Supplementary note: stepwise edits to an antibody Fv against a HEPN domain-containing protein from Larkinella

The target is a HEPN domain-containing protein from Larkinella, or possibly one domain of it. The starting design is an antibody Fv, a heavy-chain and a light-chain variable domain. Each step below edits the best design so far, called the reference. The complexes are predicted and then scored at the binding interface, so structures and outcomes alike are computed, not measured. Residues are numbered sequentially along each chain.

Target sequence: MFESIRSYFRLNRLAKAIYEAQQNQYPTFVQAAQACHKLIRKTRKDYSIVKHQQDEVYWVVRAKSAKALAQEGHTIL

Starting design, heavy-chain then light-chain: VH: EVQLQQSGAELVRPGASVKLSCTASGFTITNKYMHWVKQRPEQGLEWIGRIYAGNGKTEYDPSFQGKATITADTSSNTAYLELSSLTSEDTAVYYCTRLEVKPNNYKMYWGQGTSVTVSS VL: DIQMTQSPASLSASVGETVTITCRASGNIFKQLAWYQQKQGKSPQLLVYNANKLADGVPSRFSGSGSGTQYSLKINSLQPEDFGSYYCQHGLLIPPWTFGGGTKLEVK

Predicted structure:
Amino acid sequence: MFESIRSYFRLNRLAKAIYEAQQNQYPTFVQAAQACHKLIRKTRKDYSIVKHQQDEVYWVVRAKSAKALAQEGHTIL
Amino acid sequence: EVQLQQSGAELVRPGASVKLSCTASGFTITNKYMHWVKQRPEQGLEWIGRIYAGNGKTEYDPSFQGKATITADTSSNTAYLELSSLTSEDTAVYYCTRLEVKPNNYKMYWGQGTSVTVSS
Amino acid sequence: DIQMTQSPASLSASVGETVTITCRASGNIFKQLAWYQQKQGKSPQLLVYNANKLADGVPSRFSGSGSGTQYSLKINSLQPEDFGSYYCQHGLLIPPWTFGGGTKLEVK
């Protein structure tokens, strides 16, 4: 029971992280870095760049989302 | 051009095993997840599982644990699906597929499917 | 685990009509929903991802919508090539993949 409940919350966090990532997708690291800088300046919040584990796509997301994505196998840059 | 070429149709007896193949061209499977999907006649789609070909890491739907074994051979650029202890419920078309993630442009590539018929 | 309930199971329509197919998820899936078309004897093809984004090459008469637990695929002005089966799917980037039961769209 506790393992099923923990799995549910982990998958829920991953779904939220993917949804956030999908709003901030870039084809190159340079573009992601520029967007990340702009988001930090605009919002005054921490953002990370995450590379998709398979394909050349770079996501700019909040730190909690980056952790969830890394647990799925994506790479925090 | 990306293509996934699957092995030919199989007619097998209950209790036997079968191993299906899916060979990729136009990309290298090493750093990719390769997925397998089942479709029984006149029925819907069921996800079987996936493999990350470079390290052999697999994930299965719970209903296919013990039934399906997914492997890959990066030197032949081929993913495999082995089905054990076959029953009539395993009679289906089996697809391999890959999701390519691009910024705001996702693409799916599907093999042509392999028909497996389990008959006594 | 998320379950997908797709309706209707079958649908008859004429060329030129507009149809809507729905999927309900057992919990919030944060727009992690895809739609597929499968013509008889063919592999499935991706139509929509992220609830409302058209895959490359998909005609604009197709549209996806929804959020939370309720999602829809709308096909405006049906064409002869649109008849076949349609499936919704959760978890494209977050396996396990969970498919709806499908909708068979037949010509009236």

In the starting model the two chains divide the site. The light-chain lies over a helical face of the target, where L14, A15 and I18 offer a greasy strip edged by N12, K16, Y19 and Q22. Light-chain F30, L93 and I94 pack there, while light-chain Q32 and N50 hydrogen-bond to target Q22. The heavy-chain covers the target's loops. Its Y33 and Y52 meet target Q53 and Q54, its V101 packs on target H52 and V57, and its P103 fits among target Q25, Y26, P27 and V57. Heavy-chain R98 forms a salt bridge with target D55, and heavy-chain R50 forms one with target E72. Heavy-chain E100 also lies close to D55, where two negative charges should repel.

Step 1 edits heavy-chain K32N (CDR-H1) and light-chain I94L (CDR-L3). Predicted affinity is far lower, and the reference is unchanged. In the reference, K32 only grazes target Q54 and D55, whereas I94 packs on target L14, A15 and I18. The edited complex has no pose reliable enough to read new contacts from. Losing a positive charge near D55 may contribute, but the pair cannot be separated here.

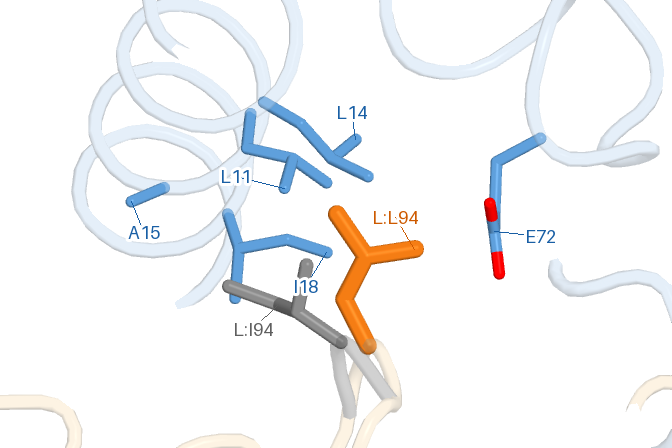
Light-chain I94L laid onto the earlier design's pose, near target L11, L14, A15 and I18, with the old side chain gray, the new one orange and target residues blue. Here and below, any dashes link polar atoms that lie close in one sampled model; the text goes by what most predictions agree on, which may be fewer bonds.

Step 2 edits heavy-chain Y33Q (CDR-H1) and light-chain L93H (CDR-L3). Predicted binding is about the same, so the reference stays. Q33 still packs on target Q53 and Q54 and keeps its backbone hydrogen bond to Q54, adding a side-chain hydrogen bond to Q53. H93 still packs on target I18 and also reaches W59. The largely preserved contacts are consistent with the level result.

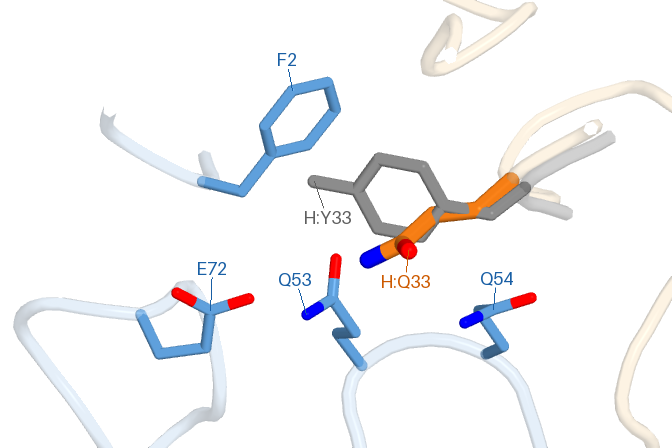
Heavy-chain Y33Q beside target Q53 and Q54.

Step 3 edits heavy-chain P103I and heavy-chain Y106K, both in CDR-H3. The result is expected to be a much weaker binder and is not carried forward. In the reference, P103 packs on target Q25, Y26, P27 and V57, and Y106 hydrogen-bonds to target Q22. No dependable pose shows what replaces these contacts. The loss belongs to the pair, and its cause stays open.

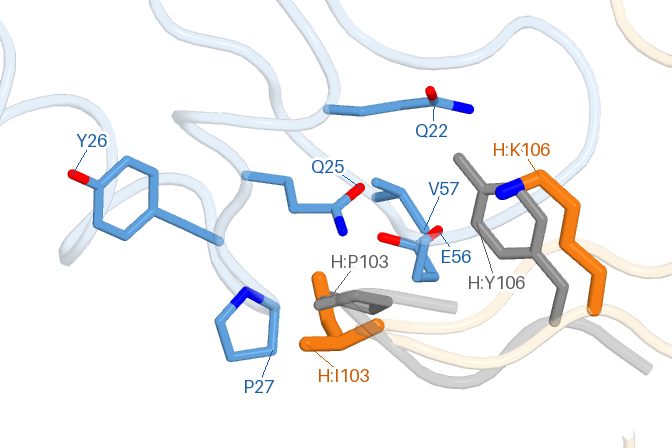
Heavy-chain P103I and Y106K near target Q22, Q25, Y26, P27 and V57.

Step 4 edits heavy-chain N31T (CDR-H1) and heavy-chain Y52L (CDR-H2). There is no meaningful change in predicted affinity, and the reference is kept. N31 has only marginal contact with target Q53 and Q54, and T31 does little more than graze Q54. L52 cannot make the hydrogen bond that the Y52 side chain gives to the backbone of Q53. Heavy-chain K32, however, gains a hydrogen bond to the backbone of Q54 and a salt bridge with D55, which may offset that loss.

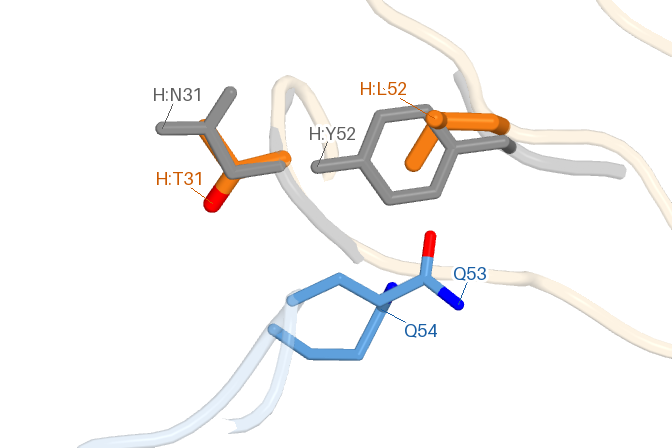
Heavy-chain N31T and Y52L facing target Q53 and Q54.

Step 5 edits light-chain F30Y and light-chain Q32L, both in CDR-L1. Predicted binding is again level with the reference, which stands. Y30 keeps its packing on target A15 and K16 and trades N12 for Y19. L32 gives up the hydrogen bond to target Q22 but packs on A15 as well as I18. Added greasy contact may compensate for the lost polar one, though the two edits are not tested apart.

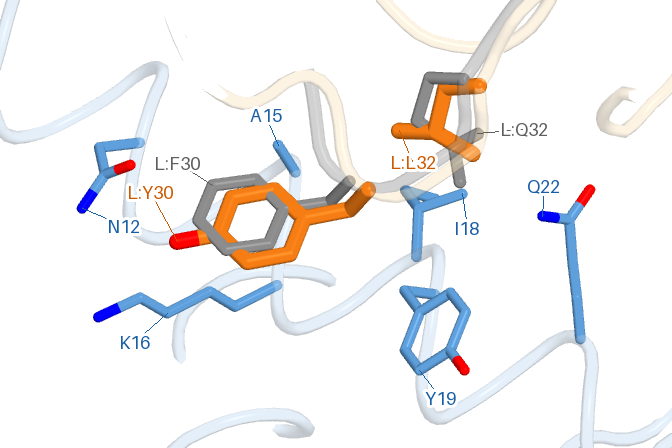
Light-chain F30Y and Q32L over target N12, A15, K16, I18, Y19 and Q22.

Step 6 edits heavy-chain V101H (CDR-H3) alone. It is predicted to improve binding and becomes the new reference. V101 packs on target H52 and V57; H101 packs on H52 and D55, adds a side-chain hydrogen bond to H52, and retains the backbone hydrogen bond to D55. Heavy-chain K32 also gains a hydrogen bond to the backbone of Q54. Light-chain Q32 loses its contacts with I18 and Q22, so the gain comes with a cost. The likely benefit is a side chain that is both polar and aromatic among polar loop residues.

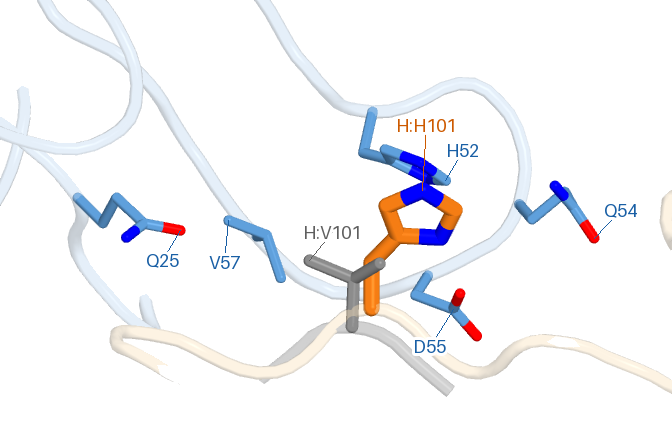
Heavy-chain V101H beside target Q25, H52, Q54, D55 and V57.

Step 7 edits light-chain I94L and light-chain P95Y, both in CDR-L3. Together they bring a predicted gain, and both are carried forward. L94 keeps the packing on target L11, L14 and I18 and adds A15. P95 has no steady contact, whereas Y95 packs on target R10 and makes a backbone hydrogen bond to it. The larger aromatic side chain plausibly helps by covering R10, but the pair shares the credit. Since I94L also appears in step 1, that earlier loss need not stem from leucine.

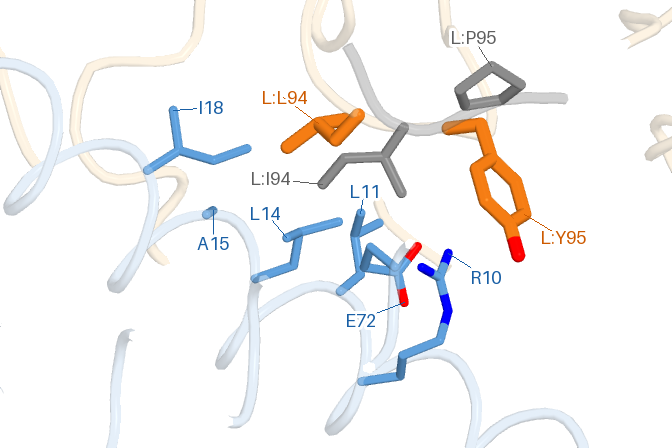
Light-chain I94L and P95Y over target R10, L11, L14, A15 and I18.

Step 8 edits heavy-chain K32S (CDR-H1) and heavy-chain H101D (CDR-H3). They are predicted to impair binding severely, and the reference remains. S32 loses the hydrogen bond that K32 makes to the backbone of target Q54. D101 retains a hydrogen bond to H52 but loses the one to Q25, the backbone bond to D55, and packing on H52, V57 and W59. An acid placed near D55 probably suffers charge repulsion, although K32S may share the blame.

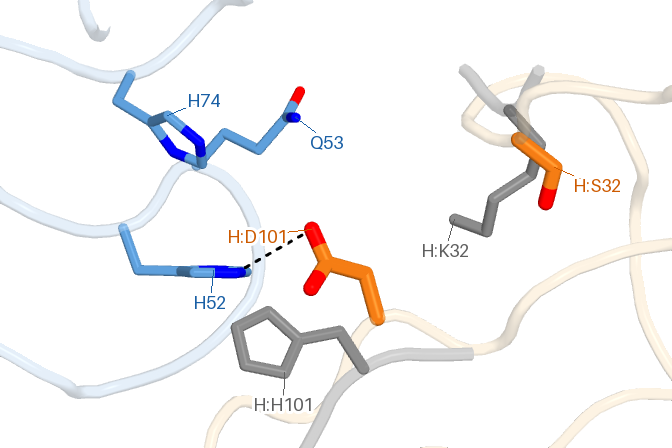
Heavy-chain K32S and H101D, with the old binder laid onto the new pose, near target H52 and Q53.

Step 9 edits heavy-chain N31S (CDR-H1) and heavy-chain H101S (CDR-H3). Predicted affinity hardly moves, and neither edit is kept. S31 touches target Q53 and Q54 as lightly as N31 does. S101 loses packing on H52, V57 and W59, yet hydrogen-bonds to H52 and D55 and keeps its backbone bond to D55. Those polar contacts may make up for the smaller side chain.

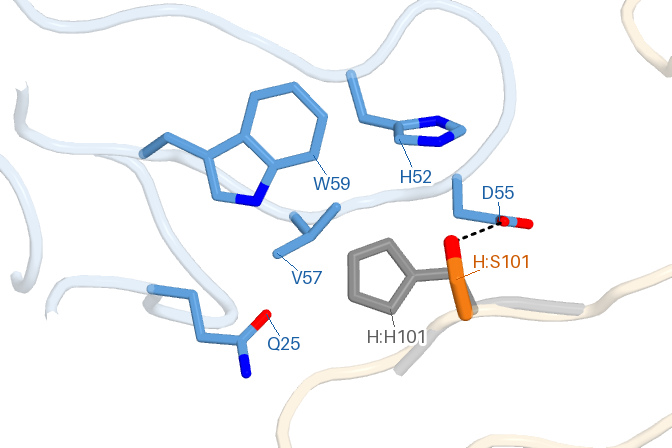
Heavy-chain H101S near target Q25, H52, D55, V57 and W59.

Step 10 edits heavy-chain E100Y (CDR-H3) alone. The predicted outcome is about equal, leaving the reference in place. Y100 packs on target D55, which E100 only skims, and removes a like charge. Elsewhere, heavy-chain Y52 regains its hydrogen bond to the backbone of Q53 while K32 loses its bond to the backbone of Q54. This exchange may be why no net gain appears.

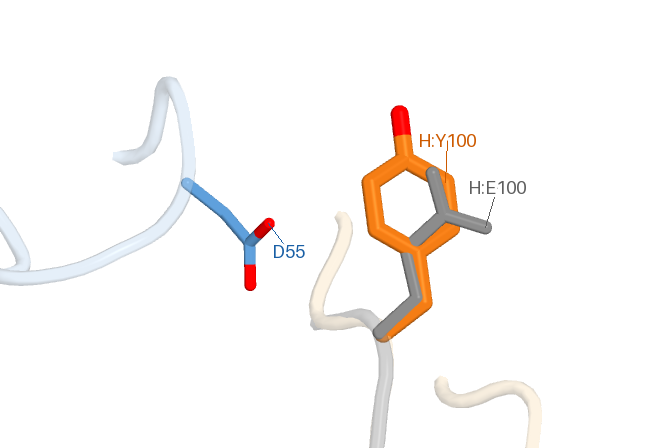
Heavy-chain E100Y against target D55.

Step 11 edits light-chain Q32M (CDR-L1) alone. It brings a large predicted loss and is dropped. Q32 packs on target A15 and I18 and hydrogen-bonds to Q22; M32 packs on I18 and Y19 without that bond. Losing the polar contact may hurt, but L32 in step 5 also lacks it without a net loss. There the reference was different and F30Y came along, so the missing bond cannot be the whole explanation.

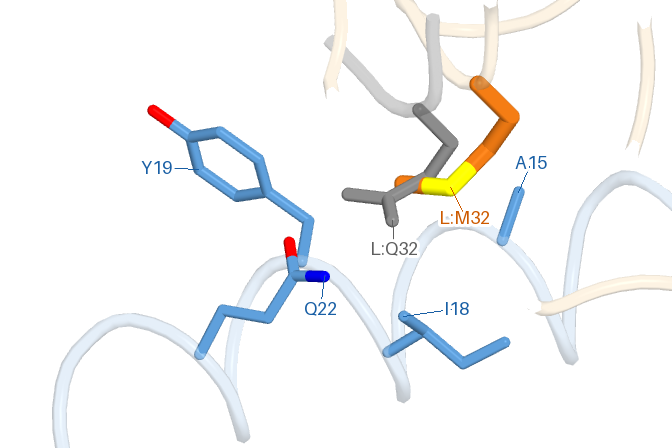
Light-chain Q32M near target A15, I18, Y19 and Q22.

Step 12 edits light-chain I29S (CDR-L1) alone. The variant is expected to be a far weaker binder, and I29 is retained. I29 itself makes only slight contact with target A15, and S29 has none that is steady. Nearby, light-chain I2 loses packing on L11 and Q32 loses packing on A15, while light-chain Y95 gains hydrogen bonds to R10 and E72. These contacts do not explain so large a drop.

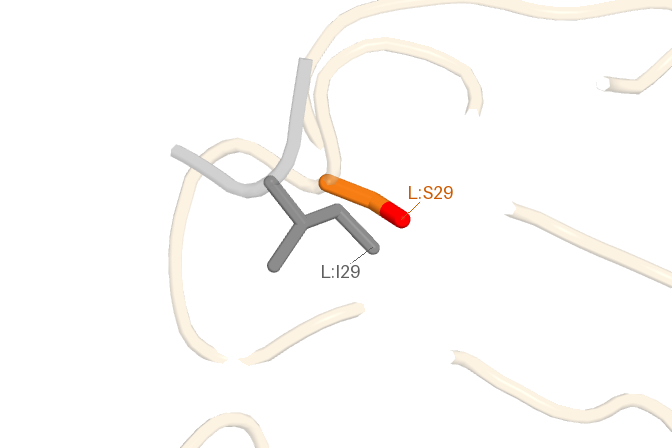
Light-chain I29S, with no target residue close enough to be drawn.

Step 13 edits heavy-chain P103R (CDR-H3) alone. Binding is predicted to be much weaker, so P103 stays. P103 packs on target Q25, Y26, P27 and V57 and has a backbone hydrogen bond to Q25; R103 keeps only the packing on P27. A long, charged side chain probably suits this compact, partly greasy pocket poorly.

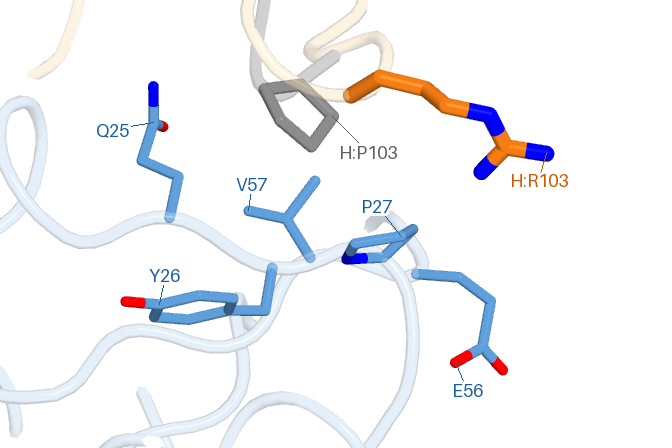
Heavy-chain P103R near target Q25, Y26, P27 and V57.

Step 14 edits light-chain F30P (CDR-L1) and light-chain Y95E (CDR-L3). Predicted affinity falls sharply, and the reference is retained. F30 packs on target A15, K16 and Y19, and Y95 on R10. With no trustworthy pose for the variant, its own contacts are unknown. Both edits remove an aromatic ring, a plausible reason for the loss, but neither can be singled out.

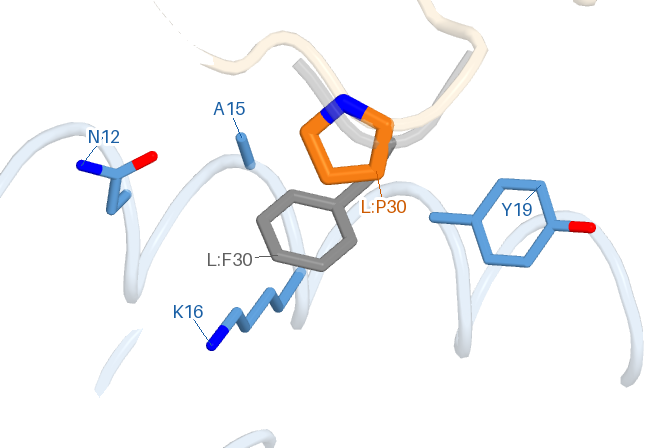
Light-chain F30P near target N12, A15, K16 and Y19.

Step 15 edits heavy-chain E100R and heavy-chain H101I, both in CDR-H3. This pair is predicted to improve binding and is carried forward. R100, like E100, makes only light contact with target D55, but its charge is now opposite. I101 packs on H52, D55 and V57 and keeps the backbone hydrogen bond to D55, though the side-chain bond to Q25 is gone. Relief of charge repulsion is a reasonable inference, but the edits are not separated.

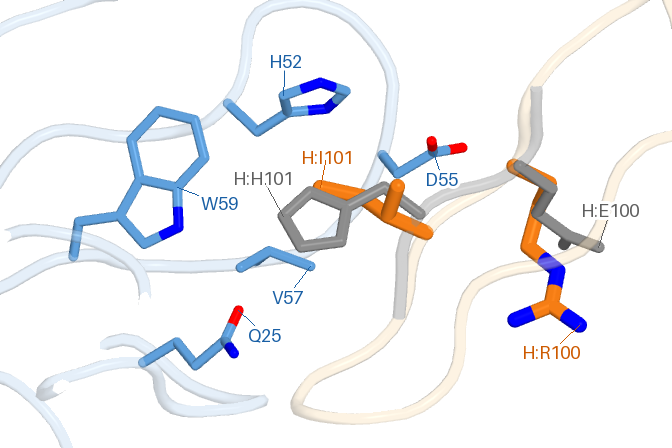
Heavy-chain E100R and H101I near target Q25, H52, D55, V57 and W59.

The reference after step 15 is the overall best, with a large predicted gain over the starting design. It differs at four positions: heavy-chain E100R and V101I, and light-chain I94L and P95Y.

Final design, heavy-chain then light-chain: VH: EVQLQQSGAELVRPGASVKLSCTASGFTITNKYMHWVKQRPEQGLEWIGRIYAGNGKTEYDPSFQGKATITADTSSNTAYLELSSLTSEDTAVYYCTRLRIKPNNYKMYWGQGTSVTVSS VL: DIQMTQSPASLSASVGETVTITCRASGNIFKQLAWYQQKQGKSPQLLVYNANKLADGVPSRFSGSGSGTQYSLKINSLQPEDFGSYYCQHGLLLYPWTFGGGTKLEVK

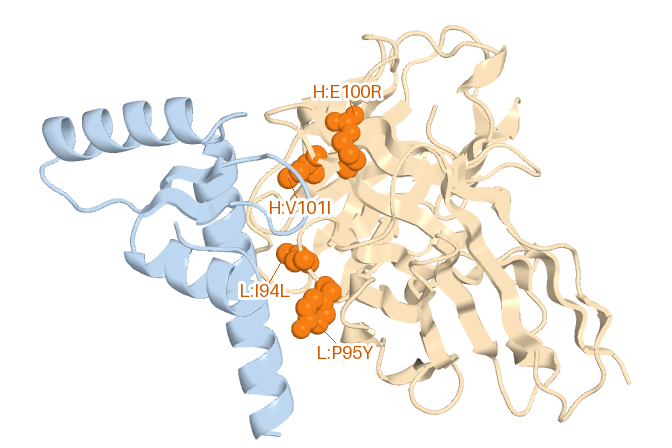
The whole final complex, with the target pale blue, the binder pale orange and the side chains that differ from the start as orange spheres.

What this target wants, as far as the predictions go, is a greasy light-chain surface on its helix and a compact heavy-chain loop against its polar loops. On the light-chain, position 94 favors a branched aliphatic side chain over target L11, L14, A15 and I18, and position 95 favors tyrosine on R10. Position 30 favors an aromatic: tyrosine is tolerated alongside Q32L, while proline appears only in a heavily losing pair. Position 32 is best left as glutamine, since methionine alone is costly, though leucine is tolerated in a pair. I29 is also best kept, for reasons the contacts do not show.

On the heavy-chain, P103 is the clearest position to preserve: arginine alone is predicted to be very harmful, and isoleucine fares badly in a pair. Position 101 accepts several side chains. Histidine improves on valine, serine holds level in a pair, and isoleucine belongs to the best design, but aspartate falls in a losing pair and adds negative charge near D55. At position 100, tyrosine is neutral and arginine is part of a gain, so an acid is not needed there. K32 merits caution, because both pairs that remove it lose heavily, without proving it responsible. Positions 31, 33 and 52 look more forgiving in the pairs tried. Overall, the predictions favor positive or neutral side chains around D55, greasy and aromatic ones along the helix, and no bulky charge in the P103 pocket.